The target was the 5'-deoxynucleotidase HDDC2 (HD domain) from Dictyostelium discoideum.

Target sequence: VSDHMYRMAMMGMCLDKKELIGEDGKEIDKMKIIKMALVHDLGESLVGDFTPHDKITKEEKYQLEKNAIIEITNTLSGEVGKEIFDLWQEYEDCKTNEALLVKDFDKFEMI

Starting binder sequence: SEARKRRAIRRIKRAIKRDKRKLKLMKRALRMRKAMPGDSAKIRYYRRITLPVIIKVYKLLLKMLPIQLRLVKAA

Predicted structure:
Amino acid sequence: VSDHMYRMAMMGMCLDKKELIGEDGKEIDKMKIIKMALVHDLGESLVGDFTPHDKITKEEKYQLEKNAIIEITNTLSGEVGKEIFDLWQEYEDCKTNEALLVKDFDKFEMI
Amino acid sequence: SEARKRRAIRRIKRAIKRDKRKLKLMKRALRMRKAMPGDSAKIRYYRRITLPVIIKVYKLLLKMLPIQLRLVKAA
């Protein structure tokens, strides 16, 4: 688990300046990619994976993960907690160029 | 302590083998995806950005892991 997040953060670290381009050609934030890689799996790591027998919807799973992350980040300073939550949420929303790239890194690392 | 050392050695050897396999697959994927007219923007992005970066990381790990293995064996 932690090996997975380390390797994904290294993918962010190894982005050269010329590679800091999103799918739409706009510049992307290297540091955000590294940070997002570190926190992207945080919700699942806290609540665990659900079995098919749990009869839980995707929305219910998302809310459980979100609530767990909120609980943990509330133990941190407001600025630090907010950053971790925002990065996790951005990854889950999967709309920004940074989130799209981190999603793809995850897919290829899992092969 | 000897058992812990042996477990670490096995873990590093497995990582080397796995990373060699993944590097090979990624290089083959990049080679077989030659730039062609009509390729989607996603495919061009994968060829230009995603796959090359992943290849760099696995190449780096394959330089680091043998060093780590040597040092663990010597400890």
């Amino acid at each position: 688990v932690s090996d997975h997040m380390y390797r994904m953060a290294m993918m962010g670290m190894c982005l050269d300046k010329k590679e800091l381009i999103g799918e739409d050609g706009k510049e992307i934030d290297k540091m955000k990619i590294i940070k997002m890689a570190l926190v992207h799996d945080l919700g699942e790591s806290l609540v665990g994976d659900f079995t098919p027998h749990d009869k839980i919807t995707k929305e219910e799973k998302y809310q459980l993960e979100k609530n767990a992350i909120i609980e943990i980040t509330n133990t941190l300073s407001g600025e630090v907690g907010k950053e971790i939550f925002d990065l996790w949420q951005e990854y889950e929303d999967c709309k920004t160029n940074e989130a799209l790239l981190v999603k793809d890194f995850d897919k290829f690392e899992m092969i | 302590s000897e058992a812990r050392k042996r477990r670490a050695i096995r873990r590093i050897k497995r990582a080397i083998k796995r990373d060699k396999r993944k590097l090979k697959l990624m290089k083959r994927a990049l080679r077989m995806r030659k730039a062609m007219p009509g390729d989607s923007a996603k495919i061009r992005y994968y060829r230009r950005i995603t796959l090359p970066v992943i290849i760099k990381v696995y190449k780096l790990l394959l330089k680091m892991l043998p060093i780590q293995l040597r040092l663990v064996k010597a400890a």

All structures and binding outcomes described here were computed, and none was measured.

The first step introduced Leu61Ser into helix 2 of the binder, where the leucine rested against target Arg7. The variant's predicted binding paralleled that of the starting design, which remained the incumbent. The serine made no lasting contact, and the salt bridges from binder Asp19 to target Arg7 and from binder Lys22 to target Glu109 disappeared, suggesting that these interactions contributed little here.

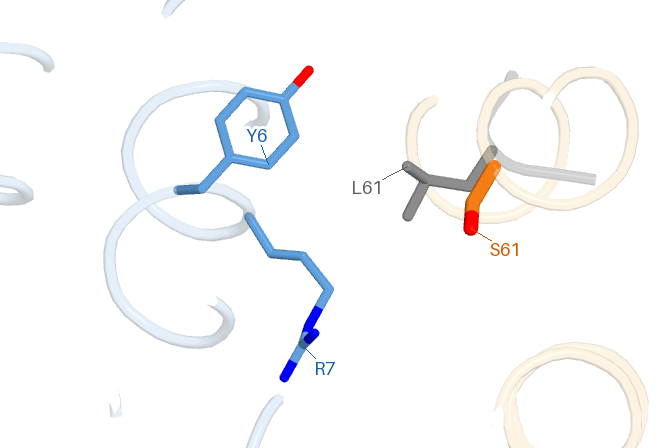
Leu61Ser near target Tyr6 and Arg7, with the old side chain in gray, the new one in orange and target residues in blue. The close-ups each come from a single predicted structure, whose polar contacts are dashed; some don't hold up in repeat predictions, and the text doesn't count them.

Step 2, Tyr46Arg, replaced a helix 2 tyrosine that lay against target Asp104 and Phe108 and hydrogen-bonded to the aspartate. With this edit in place, the binder was predicted to match the incumbent, which was retained. The arginine kept the packing and formed a salt bridge with Asp104, but its proximity to the positively charged target Lys107 may have cancelled any benefit.

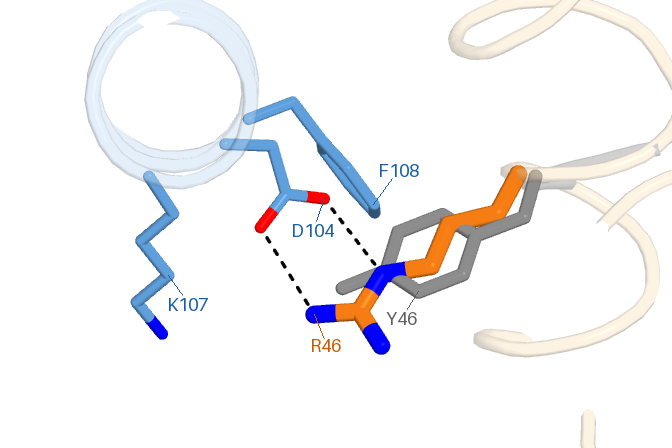
Tyr46Arg with target Asp104, Lys107 and Phe108.

Step 3 made Met26Leu in helix 1, where the methionine contacted target Phe108. For this edit, the model expected binding to hold, and the incumbent stayed. The shorter leucine only grazed the ring, so close packing from this position seemed dispensable.

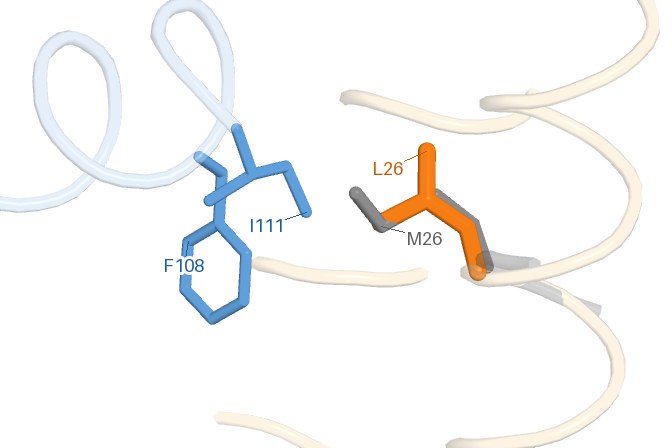
Met26Leu with target Phe108 and Ile111.

Step 4, Lys56Arg, changed a helix 2 lysine that hydrogen-bonded to the backbone of target Cys14 and formed salt bridges with target Asp16 and Glu19. Predicted target engagement improved, and the variant became the incumbent. The arginine had the same partners, so the contacts alone did not explain the gain. Its broad guanidinium group may have reached them with better geometry.

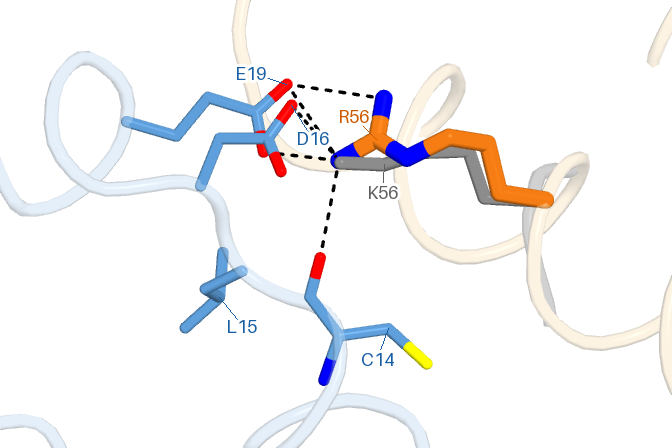
Lys56Arg with target Cys14, Leu15, Asp16 and Glu19.

Step 5 introduced Tyr45Arg in helix 2. The tyrosine had hydrogen-bonded to the backbone of target Ile21 and touched target Gly22, Glu23 and Leu101. The variant's predicted binding far outperformed the incumbent's, and the edit was carried forward. The arginine lay along target Leu100 and Leu101 and formed a salt bridge with target Asp104. Binder Lys42 lost its bridges to Glu23 and Asp104 and sat near target Lys107, while binder Arg44 engaged Glu23. Arginine probably suited the site because its aliphatic stem could cover the leucines while its charged tip reached the aspartate.

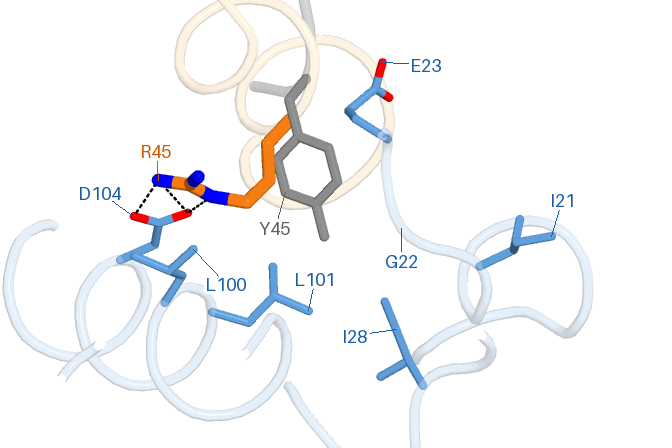
Tyr45Arg with target Ile21, Glu23, Leu100, Leu101 and Asp104.

Step 6, Ala29Leu, enlarged a helix 1 residue that had no consistent contact with the target. With the leucine in place, the binder was predicted to outbind the incumbent and replaced it. The new side chain reached target Phe108, while binder Lys22 traded its salt bridge with target Glu109 for a hydrogen bond to the Phe108 backbone. Fuller burial of the aromatic ring was a plausible source of the gain.

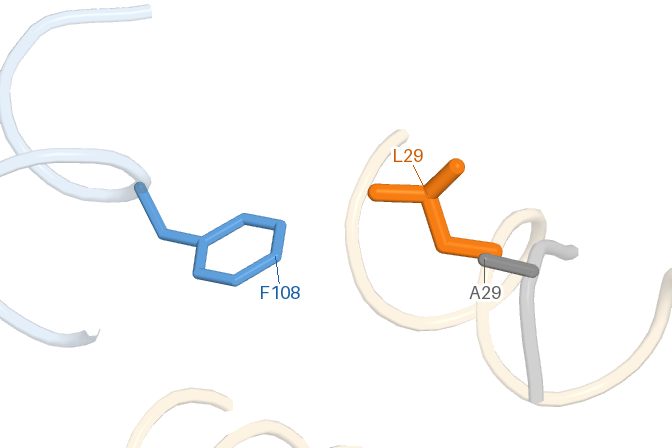
Ala29Leu with target Phe108.

Step 7 made Arg18His in helix 1. In the incumbent, this arginine formed a salt bridge and a backbone hydrogen bond with target Glu109 but lay near the like charge of target Arg7. The model expected binding to hold, and the edit was not adopted. The histidine had no stable partner. Binder Asp19 lost its bridge to Arg7, while binder Met26 and Tyr58 gained contacts with target Ile111 and Arg7, respectively. Reduced repulsion and new packing may have balanced the losses.

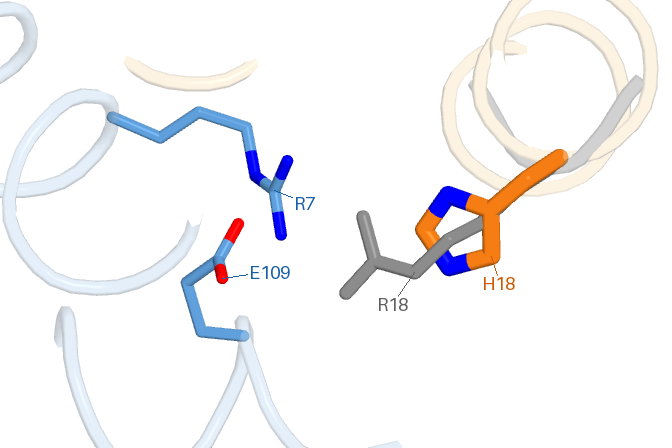
Arg18His with target Arg7 and Glu109.

Step 8, Leu61Glu, placed an acid where the helix 2 leucine leaned on target Arg7. Predicted engagement was reduced, and the incumbent stood. The glutamate formed a salt bridge with Arg7, which binder Val57 and Tyr58 now also touched. In helix 1, however, binder Arg18 and Lys22 lost their hydrogen bonds to the target backbone, and binder Leu29 left target Phe108. These losses may have outweighed the new charge pair.

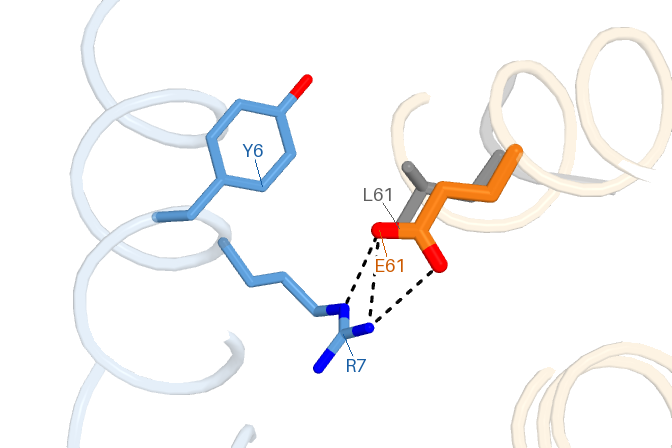
Leu61Glu with target Tyr6 and Arg7.

Step 9, Arg45Asn, shortened the helix 2 side chain that spanned target Leu100 and Leu101 and paired with target Asp104. The variant was predicted to underperform the incumbent by a wide margin and was set aside. The asparagine merely brushed target Glu23. Binder Arg48 also lost its salt bridge to Glu23, and binder Thr50 its hydrogen bond to Asp104. A short, neutral residue apparently supplied neither the reach nor the charge that this site favored.

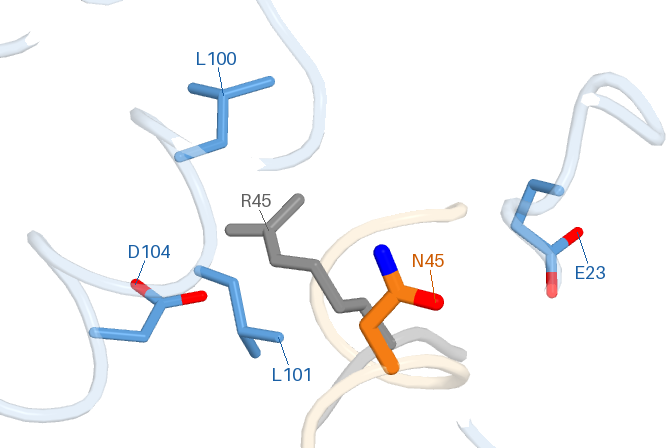
Arg45Asn with target Glu23, Leu100, Leu101 and Asp104.

Step 10, Arg18Ser, removed the helix 1 arginine that bonded to target Glu109 and lay near target Arg7. With serine in place, the binder was expected to match the incumbent, which was kept. The serine did not engage the target. Binder Lys22 regained its bridge to Glu109 but let go of target Phe108 and Ile111, and binder Leu29 also lost Phe108. Together with the histidine variant, this suggested that binder Arg18 offered little net benefit.

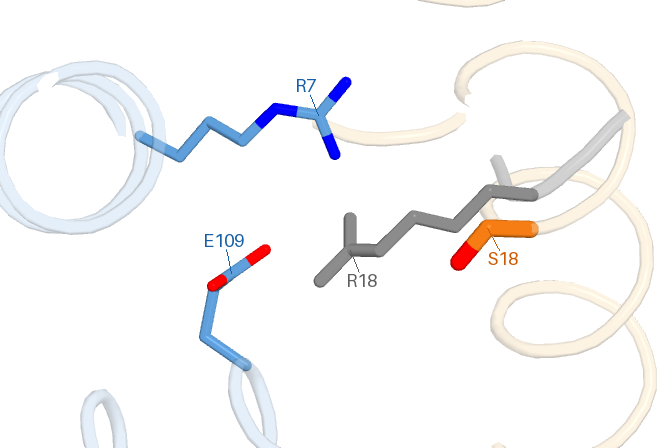
Arg18Ser with target Arg7 and Glu109.

Step 11 introduced Arg33Tyr at a helix 1 position with no persistent target contact. The model expected binding to rise, and the variant became the incumbent. The tyrosine likewise stayed clear of the target, so direct contacts did not explain the result. Binder Met26 gained packing against target Ile111, and binder Lys42 no longer lay near target Lys107, consistent with an indirect effect on how the binder sat.

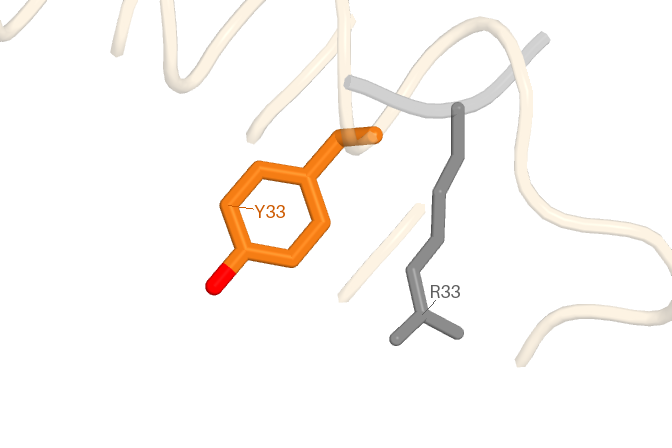
Arg33Tyr, with the old binder laid onto the new pose and no target residue close enough to be drawn.

Step 12 applied Leu61Glu to this new incumbent, whose helix 2 leucine still contacted target Arg7. Predicted engagement was comparable, and the leucine was retained. The glutamate both packed against Arg7 and paired with its charge, but binder Asp19 lost its own bridge to Arg7, so one pair may simply have replaced another. Binder Tyr58 also met Arg7, binder Tyr46 exchanged a hydrogen bond to target Lys107 for packing, and binder Arg48 lost its bridge to target Glu23. The contrast with step 8 suggested a dependence on the surrounding sequence.

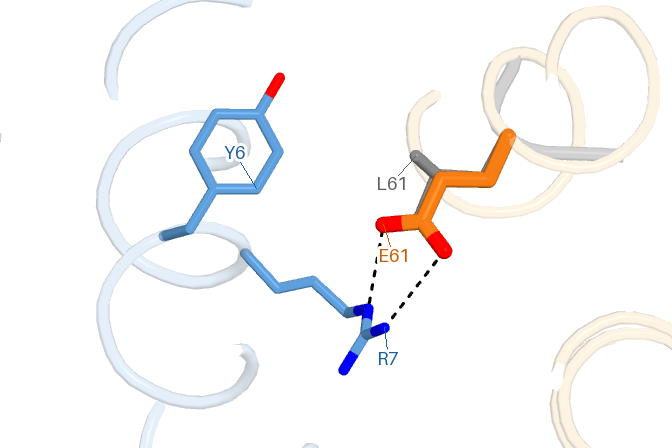
Leu61Glu beside target Tyr6 and Arg7.

Step 13, Thr50Arg, replaced a helix 2 threonine that nestled against target Asp104, Phe105 and Phe108 and hydrogen-bonded to the aspartate. The variant's predicted binding fell far short of the incumbent's, and the edit was dropped. The arginine formed a salt bridge with Asp104 and touched target Leu101 and Phe108, but not Phe105. Although binder Tyr46 gained a hydrogen bond to Asp104, binder Arg45 lost both Leu101 and Asp104, and binder Arg44 lost its packing with target Glu23. The bulky newcomer probably competed with Arg45 for the same site.

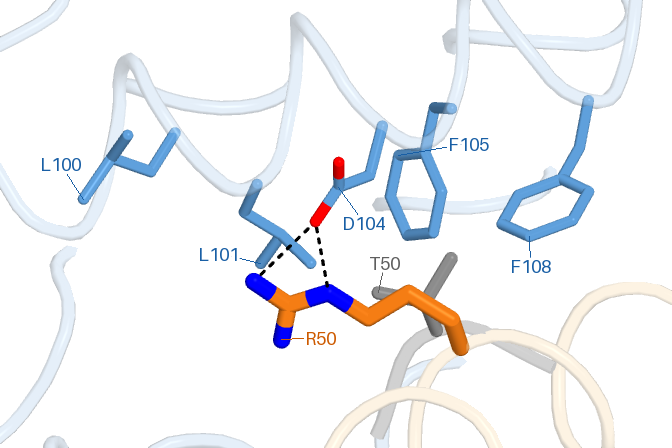
Thr50Arg with target Leu101, Asp104, Phe105 and Phe108.

Step 14, Arg56Met, neutralized the helix 2 residue that bridged target Asp16 and Glu19 and bonded to the backbone of target Cys14. With methionine in place, the binder was predicted to underperform the incumbent, which stayed. The methionine only packed against Cys14. Among other shifts, binder Val53 lost Cys14 and binder Arg48 lost its bridge to target Glu23. Length without charge seemed insufficient for this acidic patch.

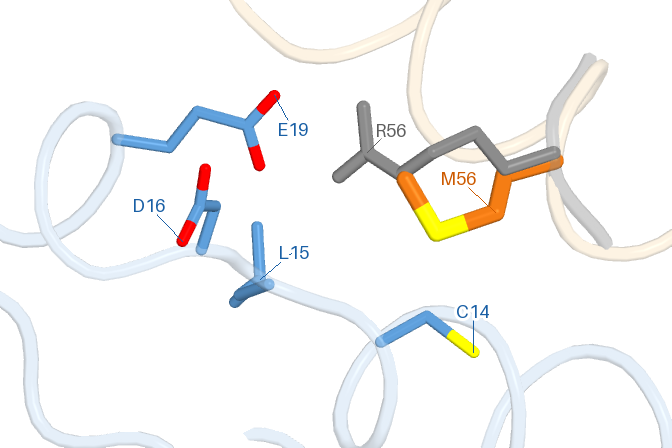
Arg56Met with target Cys14, Leu15, Asp16 and Glu19.

Step 15, Arg56Asn, put a short polar residue in place of the same arginine, the partner of target Cys14, Asp16 and Glu19. The model expected binding to fall, and the arginine was again retained. The asparagine formed no sustained contact, and contacts elsewhere were unchanged, which strengthened the inference that the arginine's own bonds mattered.

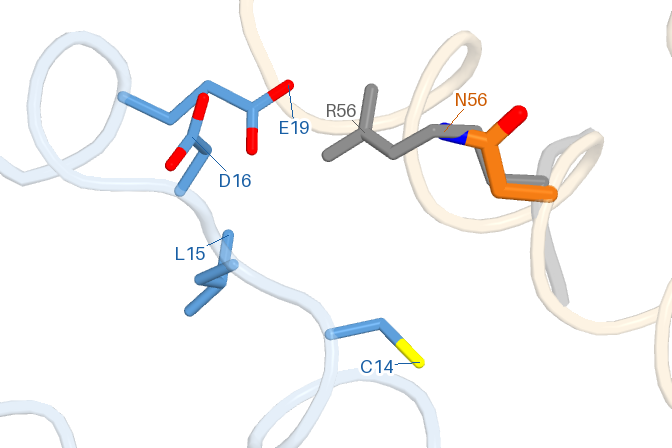
Arg56Asn with target Cys14, Leu15, Asp16 and Glu19.

Step 16, Ile54Val, trimmed a helix 2 side chain that sat among target Met11, Phe105 and Phe108. Modelled engagement was comparable, leaving the incumbent unchanged. The valine kept Met11 and Phe105 but no longer reached Phe108, a loss perhaps tolerated because other binder residues still covered that ring.

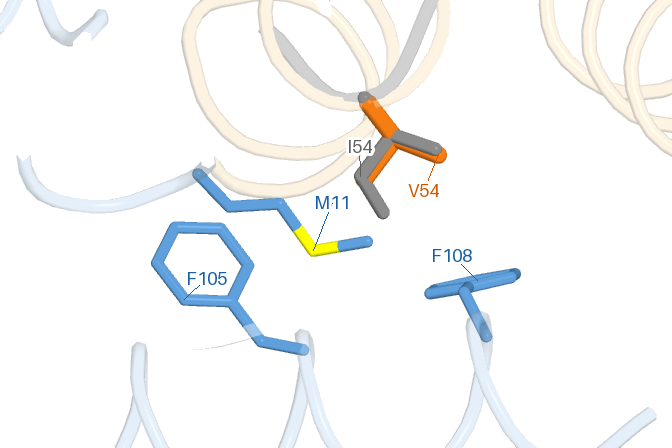
Ile54Val with target Met11, Phe105 and Phe108.

Step 17, Leu61Phe, substituted an aromatic ring for the helix 2 leucine adjoining target Arg7. The variant's predicted binding paralleled the incumbent's, and the edit was not kept. The phenylalanine spread across target Tyr6, Arg7 and Met10. Since neither this added packing nor its earlier removal by serine changed the outcome, side-chain bulk here seemed to matter little.

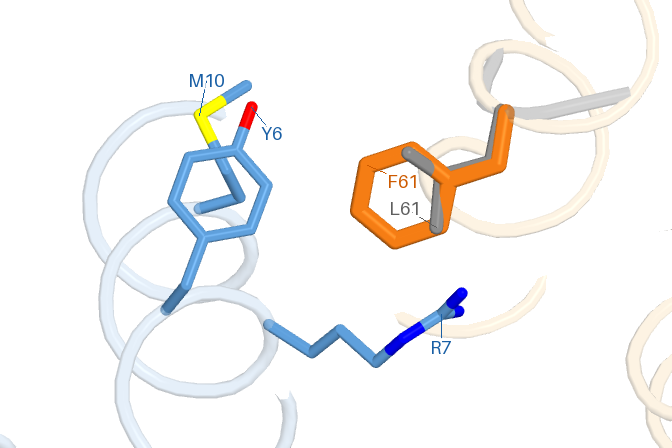
Leu61Phe with target Tyr6, Arg7 and Met10.

Step 18 made Leu65Glu in helix 2, where the leucine had only a glancing contact with target Arg7. With this edit, the binder was predicted to match the incumbent and did not replace it. The glutamate formed a salt bridge with Arg7, whose benefit may have been offset by the cost of stripping water from the charges.

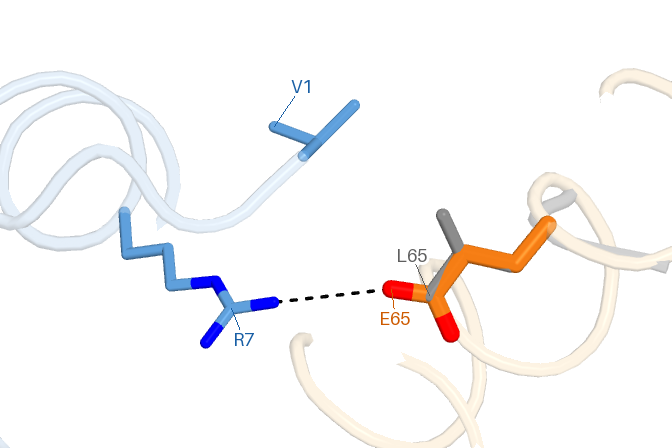
Leu65Glu with target Val1 and Arg7.

Step 19, Ala15Gln, lengthened a helix 1 residue that scarcely reached target Arg7. The model expected binding to hold, and the incumbent remained. The glutamine hydrogen-bonded to target Asp3, an interaction that probably offered little advantage over bonding to water.

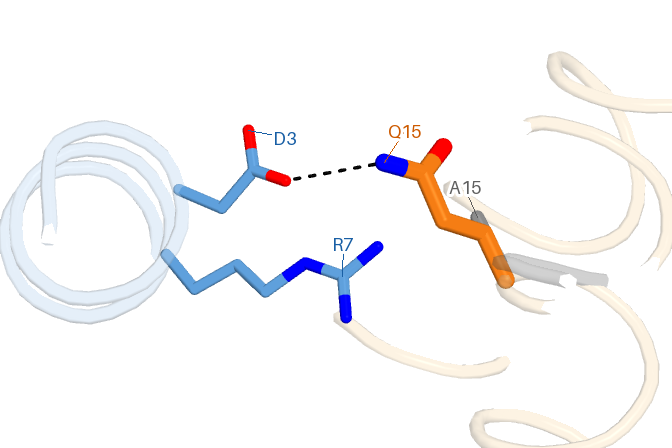
Ala15Gln with target Asp3 and Arg7.

The best design overall was the incumbent from step 11, which carried Ala29Leu, Arg33Tyr, Tyr45Arg and Lys56Arg. It was predicted to bind far better than the starting design, and its interface was modelled with confidence.

Final binder sequence: SEARKRRAIRRIKRAIKRDKRKLKLMKRLLRMYKAMPGDSAKIRRYRRITLPVIIRVYKLLLKMLPIQLRLVKAA

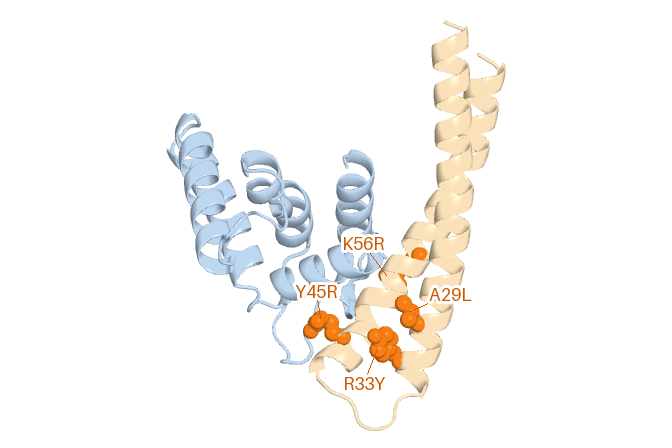
The whole final complex, with the target in pale blue, the binder in pale orange and the side chains that differ from the start as orange spheres.

Taken together, the predictions favored a binder whose helix 2 laid a largely nonpolar face on the target, flanked by long, positively charged side chains. Arginine was preferred at binder position 45, where it covered target Leu100 and Leu101 and reached Asp104, and at binder position 56, where it met target Asp16, Glu19 and the Cys14 backbone. Along that face, binder Ile49, Thr50, Leu51, Val53, Ile54 and Val57 covered a surface that included target Met11, Cys14, Leu101, Phe105 and Phe108. Of these binder positions, only 50 and 54 were varied: the compact, hydrogen-bonding threonine was strongly preferred to arginine, while isoleucine and valine served about equally. On binder helix 1, the predictions favored a leucine at position 29 to reach target Phe108, and a tyrosine at position 33 for reasons that remained unclear.

Changes at binder positions 15, 18, 26, 46, 61 and 65 brought no predicted gain, even when they added contacts around target Asp3 and Arg7. The predictions argued against replacing the arginine at binder position 45 or 56 with a neutral residue, and against adding a salt bridge at the expense of established contacts, most clearly by crowding another arginine toward target Asp104 from binder position 50.